Client: How can a nanobody grip a site where hydrophobic side chains on strands lie beside a loop carrying both positive and negative charges? The target is a DUF4377 domain-containing protein from Flavobacteriaceae.

Target sequence: MALALIVILTFSNCSGDDSFEFSPDPTCGRNINFIVEVIPEGAGIVNRSEYVNSFGLNGLMPFQVIEYFAIPADGYQFIKWDLAPIADREENPISLIPCDINPVYTTVRIKAIFELREE

Starting nanobody: EVQLQASGGGFVQPGGSLRLSCAASGYTLSDRSMGWFRQAPGKEREFVSAILANRRGTTYYADSVKGRFTISRDNSKNTVYLQMNSLRAEDTATYYCAPVIRTLSGGFIPNPEYWGQGTQVTVSS

Co-folded model of the target and the binder:
Amino acid sequence: MALALIVILTFSNCSGDDSFEFSPDPTCGRNINFIVEVIPEGAGIVNRSEYVNSFGLNGLMPFQVIEYFAIPADGYQFIKWDLAPIADREENPISLIPCDINPVYTTVRIKAIFELREE
Amino acid sequence: EVQLQASGGGFVQPGGSLRLSCAASGYTLSDRSMGWFRQAPGKEREFVSAILANRRGTTYYADSVKGRFTISRDNSKNTVYLQMNSLRAEDTATYYCAPVIRTLSGGFIPNPEYWGQGTQVTVSS
């Protein structure tokens, strides 16, 4: 009786406002395949790092942060990250939070867009 | 160890101006999106402004400060600024700066390990 109640409580919260509430897993069970492309080919490189953020503004459980940093090759400049259909983003580095990604997406393609420097 | 020091607060009359500074040691600010947050007594800490780590230095503002506050960055001084004009009583708070993560929904999550004591802004006649 009491043991069954405890087990139910440990599995119970799949529907709250924040996807990572009550989860000890900093990825919130997300198993996302991130595929990185450099466009055009040879225009730069992309470095990946990751860490676990201990707190957020909203006081949520720790969550994984994946960081991508685009480094242009000589003569190129970084323009944007294309993560269609999810987002376009101009900050460099970009930070992605697996707990923040809609669970319908199991593969996220990340295109680092570079252009030749005109001047 | 990274440390961020917010400064430039003070007492000011309504309609007045202040410029806050956020200086870093052991940390290059040009590589990070940065944000200003504030906390009034008895209230939760709230977003004020952010400047992205992109070529254009794209800026964002809370609706309550839009048109009155300007965030900027001076990479040569490793410093981020918040110019606050047309100050109002409701701007009274402790102001903090921190590196931020922009969420996919467009919100900003600060890294609280880099707070400091903040700088007090008091707007009173």

Consultant: Every structure and binding effect here is a computed prediction, not a measurement. Numbering is sequential along each chain, with no antibody scheme. Initially, the binder's CDR3 reaches the target's hydrophobic Phe63, Val65 and Ile97 and its charged Arg89 and Asp100. CDR2 meets target Gln77, Glu90 and Asn92.

Client: What comes of the first step, Ser33Asn in CDR1 with Arg102Tyr in CDR3?

Consultant: The pair ranks better and becomes the incumbent, the design that subsequent mutations build on and are compared with. Binder Arg102 sits against target Arg89, positive beside positive. Tyrosine keeps the packing, removes the likely repulsion and adds a backbone hydrogen bond to Arg89. Asn33, like serine, only grazes target Glu91, so charge relief is a plausible explanation, though neither mutation is tested alone.

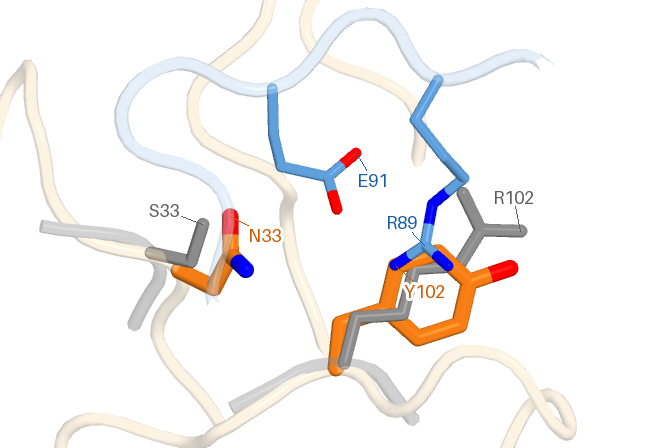
Arg102Tyr and Ser33Asn near target Arg89 and Glu91, with old side chains gray, new ones orange and target residues blue. Only one of the repeated predictions is pictured each time, with dashes for its possible hydrogen bonds; some don't hold up in repeat predictions, and the text doesn't count them.

Client: What about Leu52Lys in CDR2 with Tyr102His?

Consultant: That ranks worse. Lys52 forms a salt bridge with target Glu91 but also brings positive charge near target Arg89, while His102 keeps tyrosine's contacts. The backbone hydrogen bond from binder Ala53 to target Asn92 disappears, as does the salt bridge from binder Arg56 to target Glu90. These costs may outweigh the new attraction.

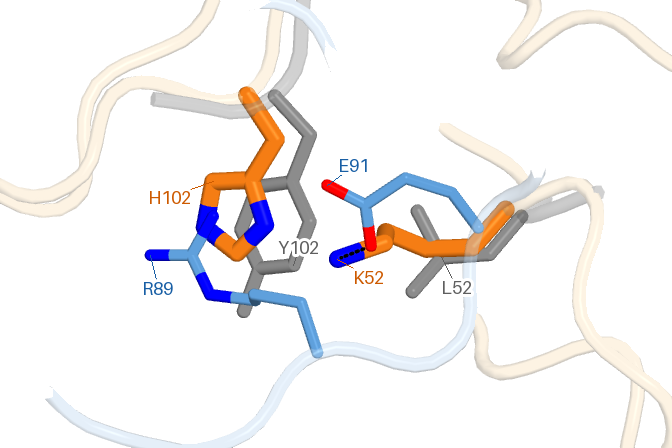
Tyr102His and Leu52Lys beside target Arg89 and Glu91.

Client: And Arg56Ser in CDR2 with Tyr102Lys?

Consultant: They come out far behind in the prediction. Ser56 gives up the salt bridge to target Glu90, and Lys102 replaces packing against target Arg89 with a like charge nearby. Both changes look electrostatically unfavorable.

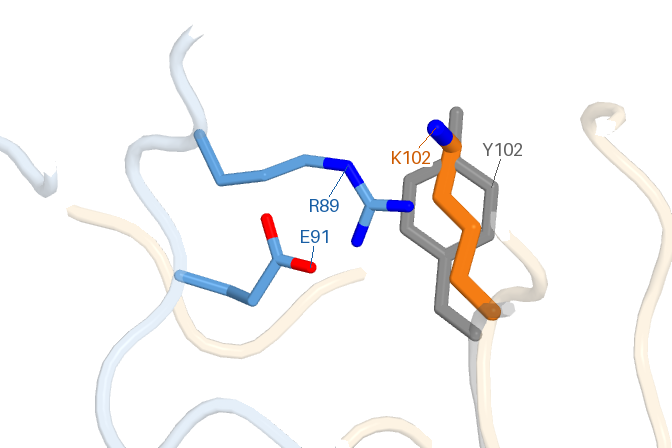
Tyr102Lys with target Arg89 and Glu91.

Client: How do Asn54Thr in CDR2 and Ile109Phe in CDR3 fare?

Consultant: This variant outperforms the incumbent in silico, and both mutations carry forward. Each position keeps its partners: Thr54 rests against target Glu90 and Glu91, and Phe109 against target Phe63, where an aromatic ring may fit better. The pose shifts, bringing binder Leu52 and Tyr102 onto target Glu91, while binder Ile101 gains target Asn53 and loses Ile97. The benefit could come from this overall reseating.

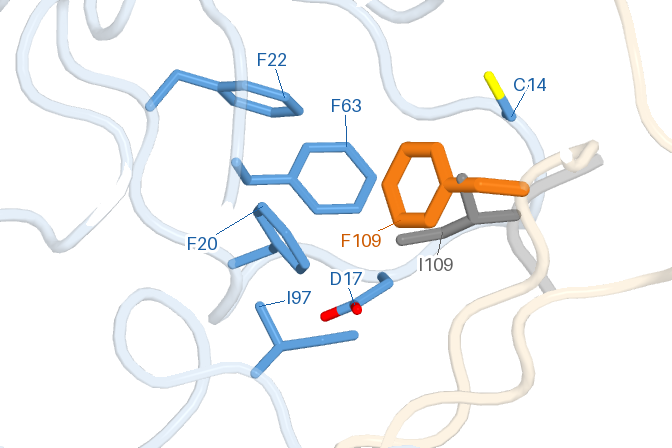
Ile109Phe amid target residues including Phe20, Phe22, Phe63 and Ile97.

Client: What does Tyr102Gly do alone?

Consultant: It is expected to hurt greatly, and no reliable pose emerges. Glycine removes the ring lying against target Arg89 and Glu91 and makes the backbone more flexible. Lost packing and a looser CDR3 are both reasonable explanations.

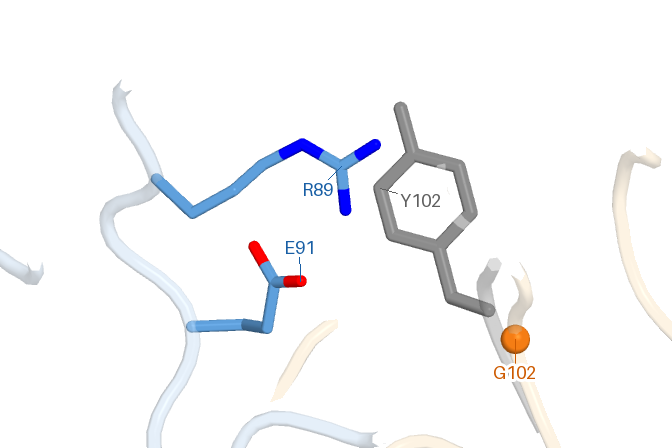
Tyr102Gly overlaid on the incumbent's pose, with target Arg89 and Glu91.

Client: Suppose CDR3 takes Ile101Val and Phe109Leu?

Consultant: The design ranks far lower. Ile101 touches target Tyr51, Asn53, Phe63 and Val65; the shorter valine keeps only Val65 of these and meets Ser95 and Ile97 instead. Leu109 still contacts target Phe63, but without a ring. Both replacements are hydrophobic, which suggests that size and shape matter on this patch too.

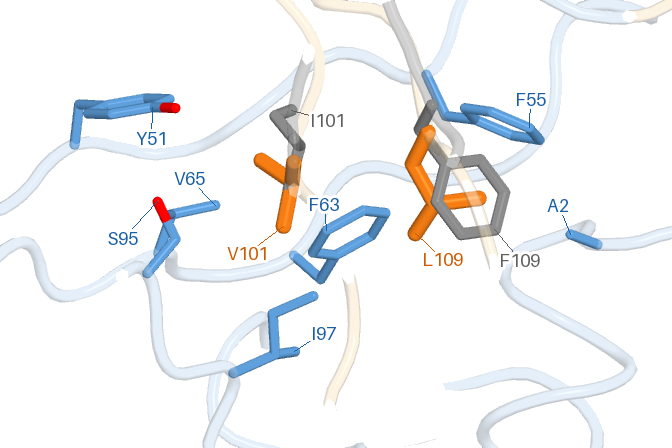
Ile101Val and Phe109Leu with target residues including Tyr51, Phe63, Val65 and Ile97.

Client: How about Tyr102Pro with Ser105Asp, also in CDR3?

Consultant: That combination underperforms badly in silico. Proline makes only glancing contact with target Arg89 and Glu91, where tyrosine packs. Ser105 hydrogen-bonds to target Ser19 and Asp100, whereas aspartate loses those bonds and sets one carboxylate near another, probably causing repulsion.

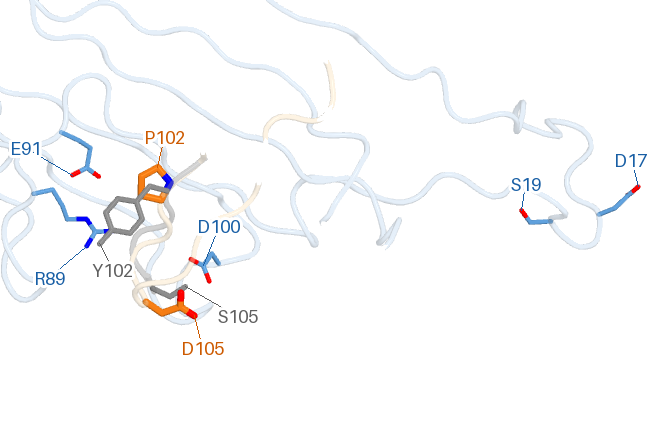
Tyr102Pro and Ser105Asp near target Asp17, Ser19, Arg89, Glu91 and Asp100.

Client: And Leu104Pro in the same loop?

Consultant: It ranks far worse, with no dependable placement on the target. Leu104 lies against target Arg89 and Leu96 and makes backbone hydrogen bonds to Arg89 and Asp100. Proline lacks an amide hydrogen and restricts the backbone, so it probably cannot sustain that arrangement.

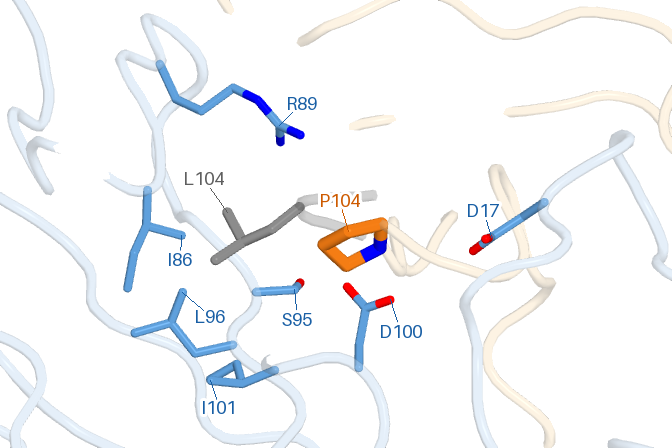
Leu104Pro superimposed on the incumbent's pose, near target Arg89, Leu96 and Asp100.

Client: What happens with Ala53Gly and Arg56Tyr in CDR2?

Consultant: The prediction puts them far behind. Tyr56 packs against target Glu90, which arginine only brushes in this incumbent. However, Gly53 loses the backbone pairing with target Asn92, and binder Leu104 loses its hydrogen bond to target Arg89. Extra packing apparently fails to compensate, perhaps because glycine loosens the loop.

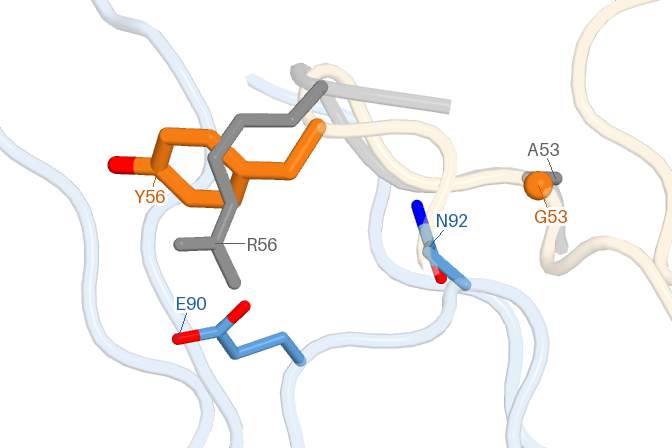
Ala53Gly and Arg56Tyr alongside target Glu90 and Asn92.

Client: Where does Arg55Lys in CDR2 land when paired with Gly106Leu in CDR3?

Consultant: It ranks much lower, and its pose is too uncertain to interpret. In the incumbent, Arg55 hydrogen-bonds to target Gln77, and Gly106 scarcely reaches target Arg89. Lysine might miss that bond, or leucine might strain the loop, but the contacts cannot settle it.

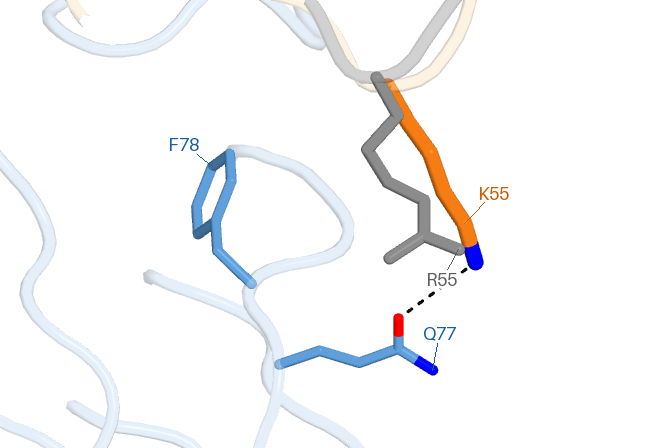
Arg55Lys near target Gln77 and Phe78.

Client: What is the effect of Ile101Tyr by itself?

Consultant: It is expected to hurt severely. Isoleucine nestles among target Tyr51, Asn53, Phe63 and Val65, while tyrosine yields no trustworthy pose. A long ring with a polar tip may not fit a space that suits a compact, branched side chain.

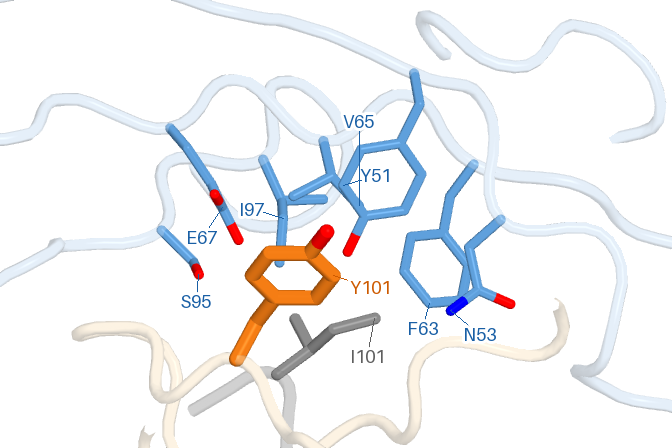
Ile101Tyr laid over the incumbent's pose, among target Tyr51, Asn53, Phe63 and Val65.

Client: And Pro112Glu, near the end of CDR3?

Consultant: This mutation comes out ahead in the prediction and joins the incumbent. Proline rests against target Asn53 and Phe55. Glutamate keeps both contacts, adds a backbone hydrogen bond to Asn53, and both touches target Ser54 and hydrogen-bonds to its backbone. Binder Phe109 also gains target Leu57. No salt bridge appears, so the benefit plausibly comes from hydrogen bonding and a backbone freed from proline's ring.

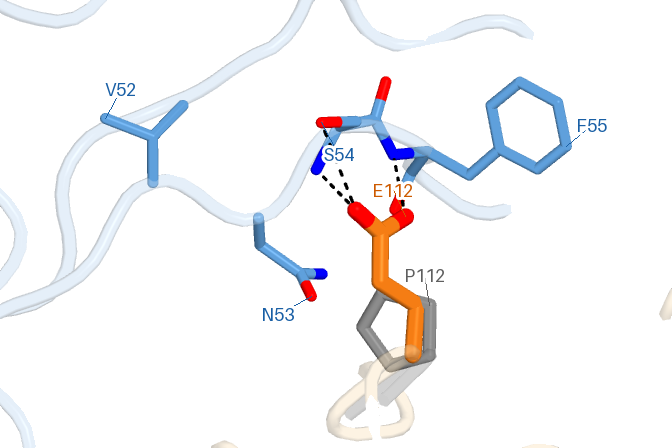
Pro112Glu beside target Val52, Asn53, Ser54 and Phe55.

Client: What if the reversion Thr54Asn accompanies Asn111Thr in CDR3?

Consultant: The result ranks far worse. Asn54 retains target Glu90 but lets go of Glu91. Asn111 packs against target Tyr51 and hydrogen-bonds to it, while threonine merely skims target Asn53. Binder Asn33 also loses its contacts with target Glu91 and Pro93. With losses in all three loops, neither mutation can take sole blame.

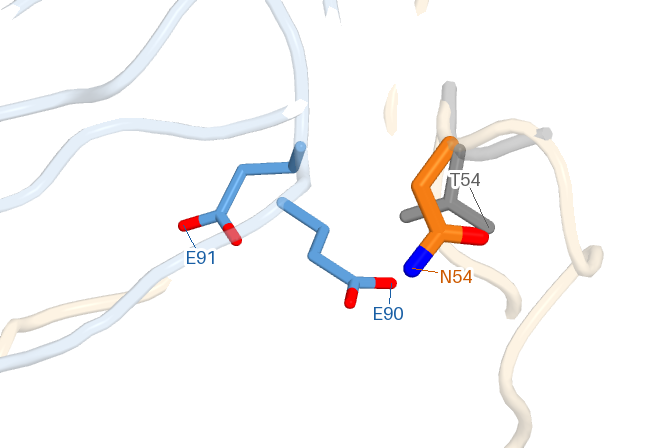
Thr54Asn with target Glu90 and Glu91.

Client: How does Thr54Asp with Ile101Pro compare?

Consultant: It underperforms heavily in silico and has no credible pose. Aspartate would put negative charge where threonine meets target Glu90 and Glu91. Proline would probably distort CDR3 where isoleucine fills the hydrophobic patch, now including target Ile97 again.

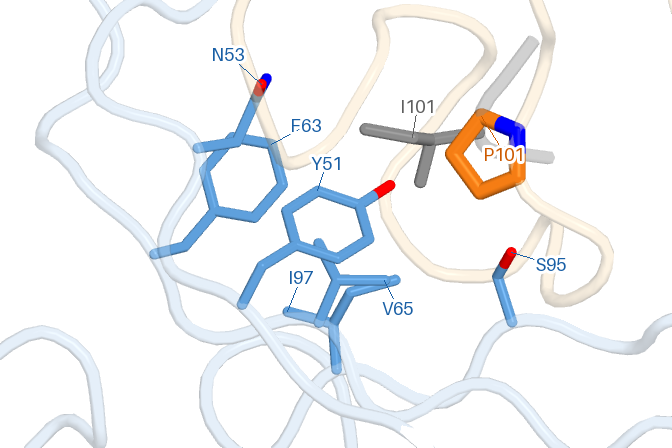
Ile101Pro placed on the incumbent's pose, near target Tyr51, Phe63, Val65 and Ile97.

Client: What about Ile101Met with Phe109Asp?

Consultant: Together they rank far lower, leaving the new contacts unresolved. Phe109 lies against target Gly56, Leu57 and Phe63, a nonpolar setting where burying aspartate should be costly. Methionine stays hydrophobic but lacks isoleucine's branching; its share of the loss is unknown.

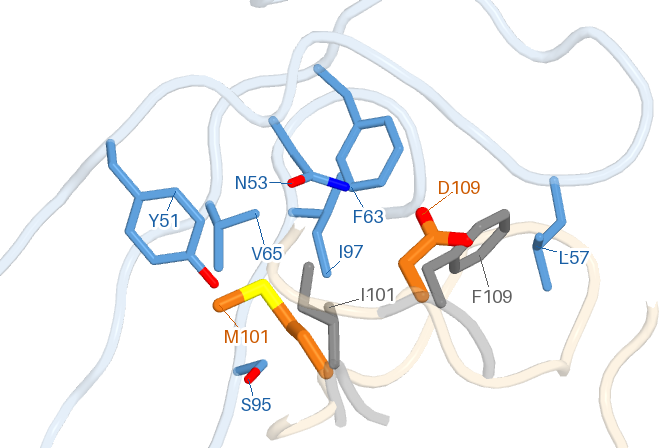
Ile101Met and Phe109Asp overlaid on the incumbent's pose, with target Tyr51, Leu57, Phe63 and Val65.

Client: And Ile101Val with Glu112Leu?

Consultant: This step is expected to hurt a great deal, and the binder cannot be placed reliably. Valine shortens the side chain on the target's hydrophobic patch, while leucine cannot reproduce glutamate's side-chain hydrogen bond to target Ser54. Both valine-containing variants fare poorly, though each carries a second mutation.

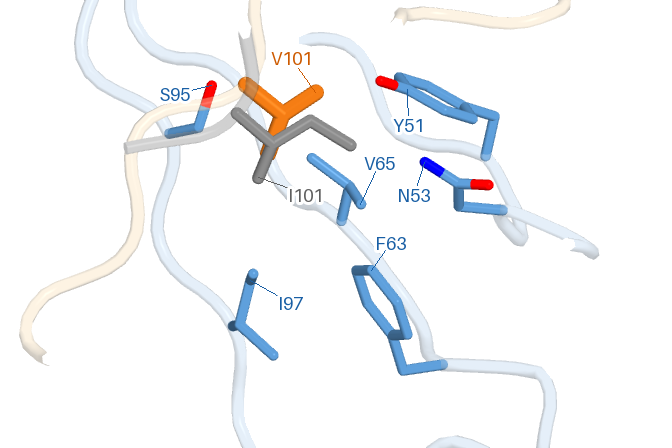
Ile101Val among target residues including Tyr51, Asn53, Phe63 and Val65.

Client: What follows from Ile101Tyr with Tyr102Ile?

Consultant: The swap comes out far behind in the prediction, without a well-defined pose. It replaces both the isoleucine on the hydrophobic patch and the ring against target Arg89 and Glu91. Ile101Tyr already ranks poorly alone, so this says little about isoleucine at binder position 102.

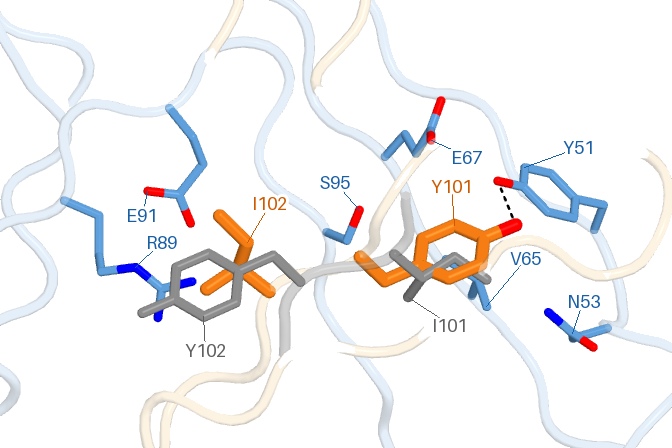
Ile101Tyr and Tyr102Ile superimposed on the incumbent's pose, near target Tyr51, Val65, Arg89 and Glu91.

Client: How does Phe109Tyr do?

Consultant: It ranks about the same, so the incumbent stays. Tyrosine preserves the packing against target Leu57 and Phe63, though not Gly56. The ring seems to do the work, with the hydroxyl tolerated but adding no evident advantage.

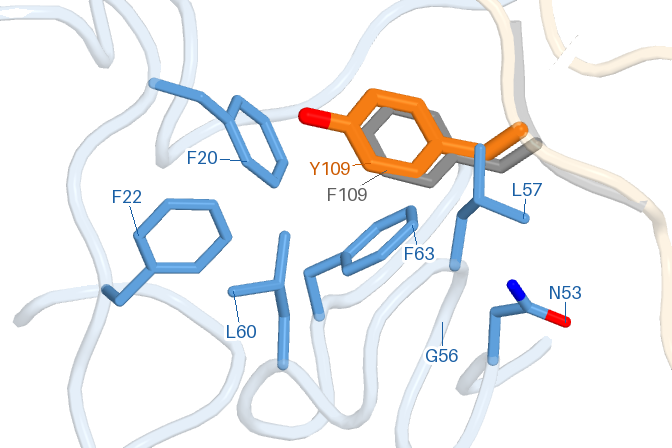
Phe109Tyr with target residues including Gly56, Leu57 and Phe63.

Client: Which design is best overall?

Consultant: The one carrying Ser33Asn, Asn54Thr, Arg102Tyr, Ile109Phe and Pro112Glu. It ranks far higher than the start, and its interface is predicted with confidence.

Final nanobody: EVQLQASGGGFVQPGGSLRLSCAASGYTLSDRNMGWFRQAPGKEREFVSAILATRRGTTYYADSVKGRFTISRDNSKNTVYLQMNSLRAEDTATYYCAPVIYTLSGGFFPNEEYWGQGTQVTVSS

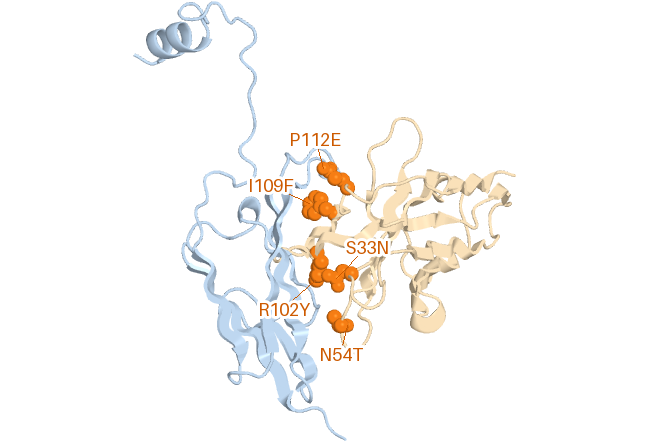
The whole final complex, with the target pale blue, the binder pale orange and side chains that differ from the start as orange spheres.

Client: So what does this target want from a binder?

Consultant: The predictions favor a CDR3 that fits the hydrophobic surface closely. That means isoleucine at binder position 101, against target Tyr51, Phe63, Val65 and Ile97, and phenylalanine or tyrosine at binder position 109, against target Leu57 and Phe63. Along the target's charged Arg89, Glu90 and Glu91, they favor neutral packing from binder Tyr102, Leu52, Thr54 and Asn33.

Hydrogen bonds complete the favored interface. Binder Ala53 pairs with target Asn92, and binder Thr103, Leu104 and Ser105 together hold target Arg89 and Asp100. The binder's polar Asn111 and Glu112 engage target Tyr51, Asn53 and Ser54.

The clearest things to avoid, from single mutations, are tyrosine at binder position 101, glycine at 102 and proline at 104. Paired mutations also argue, less directly, against shrinking binder Ile101, placing positive charge near target Arg89, or placing negative charge near target Glu90, Glu91, Asp100 or the hydrophobic patch.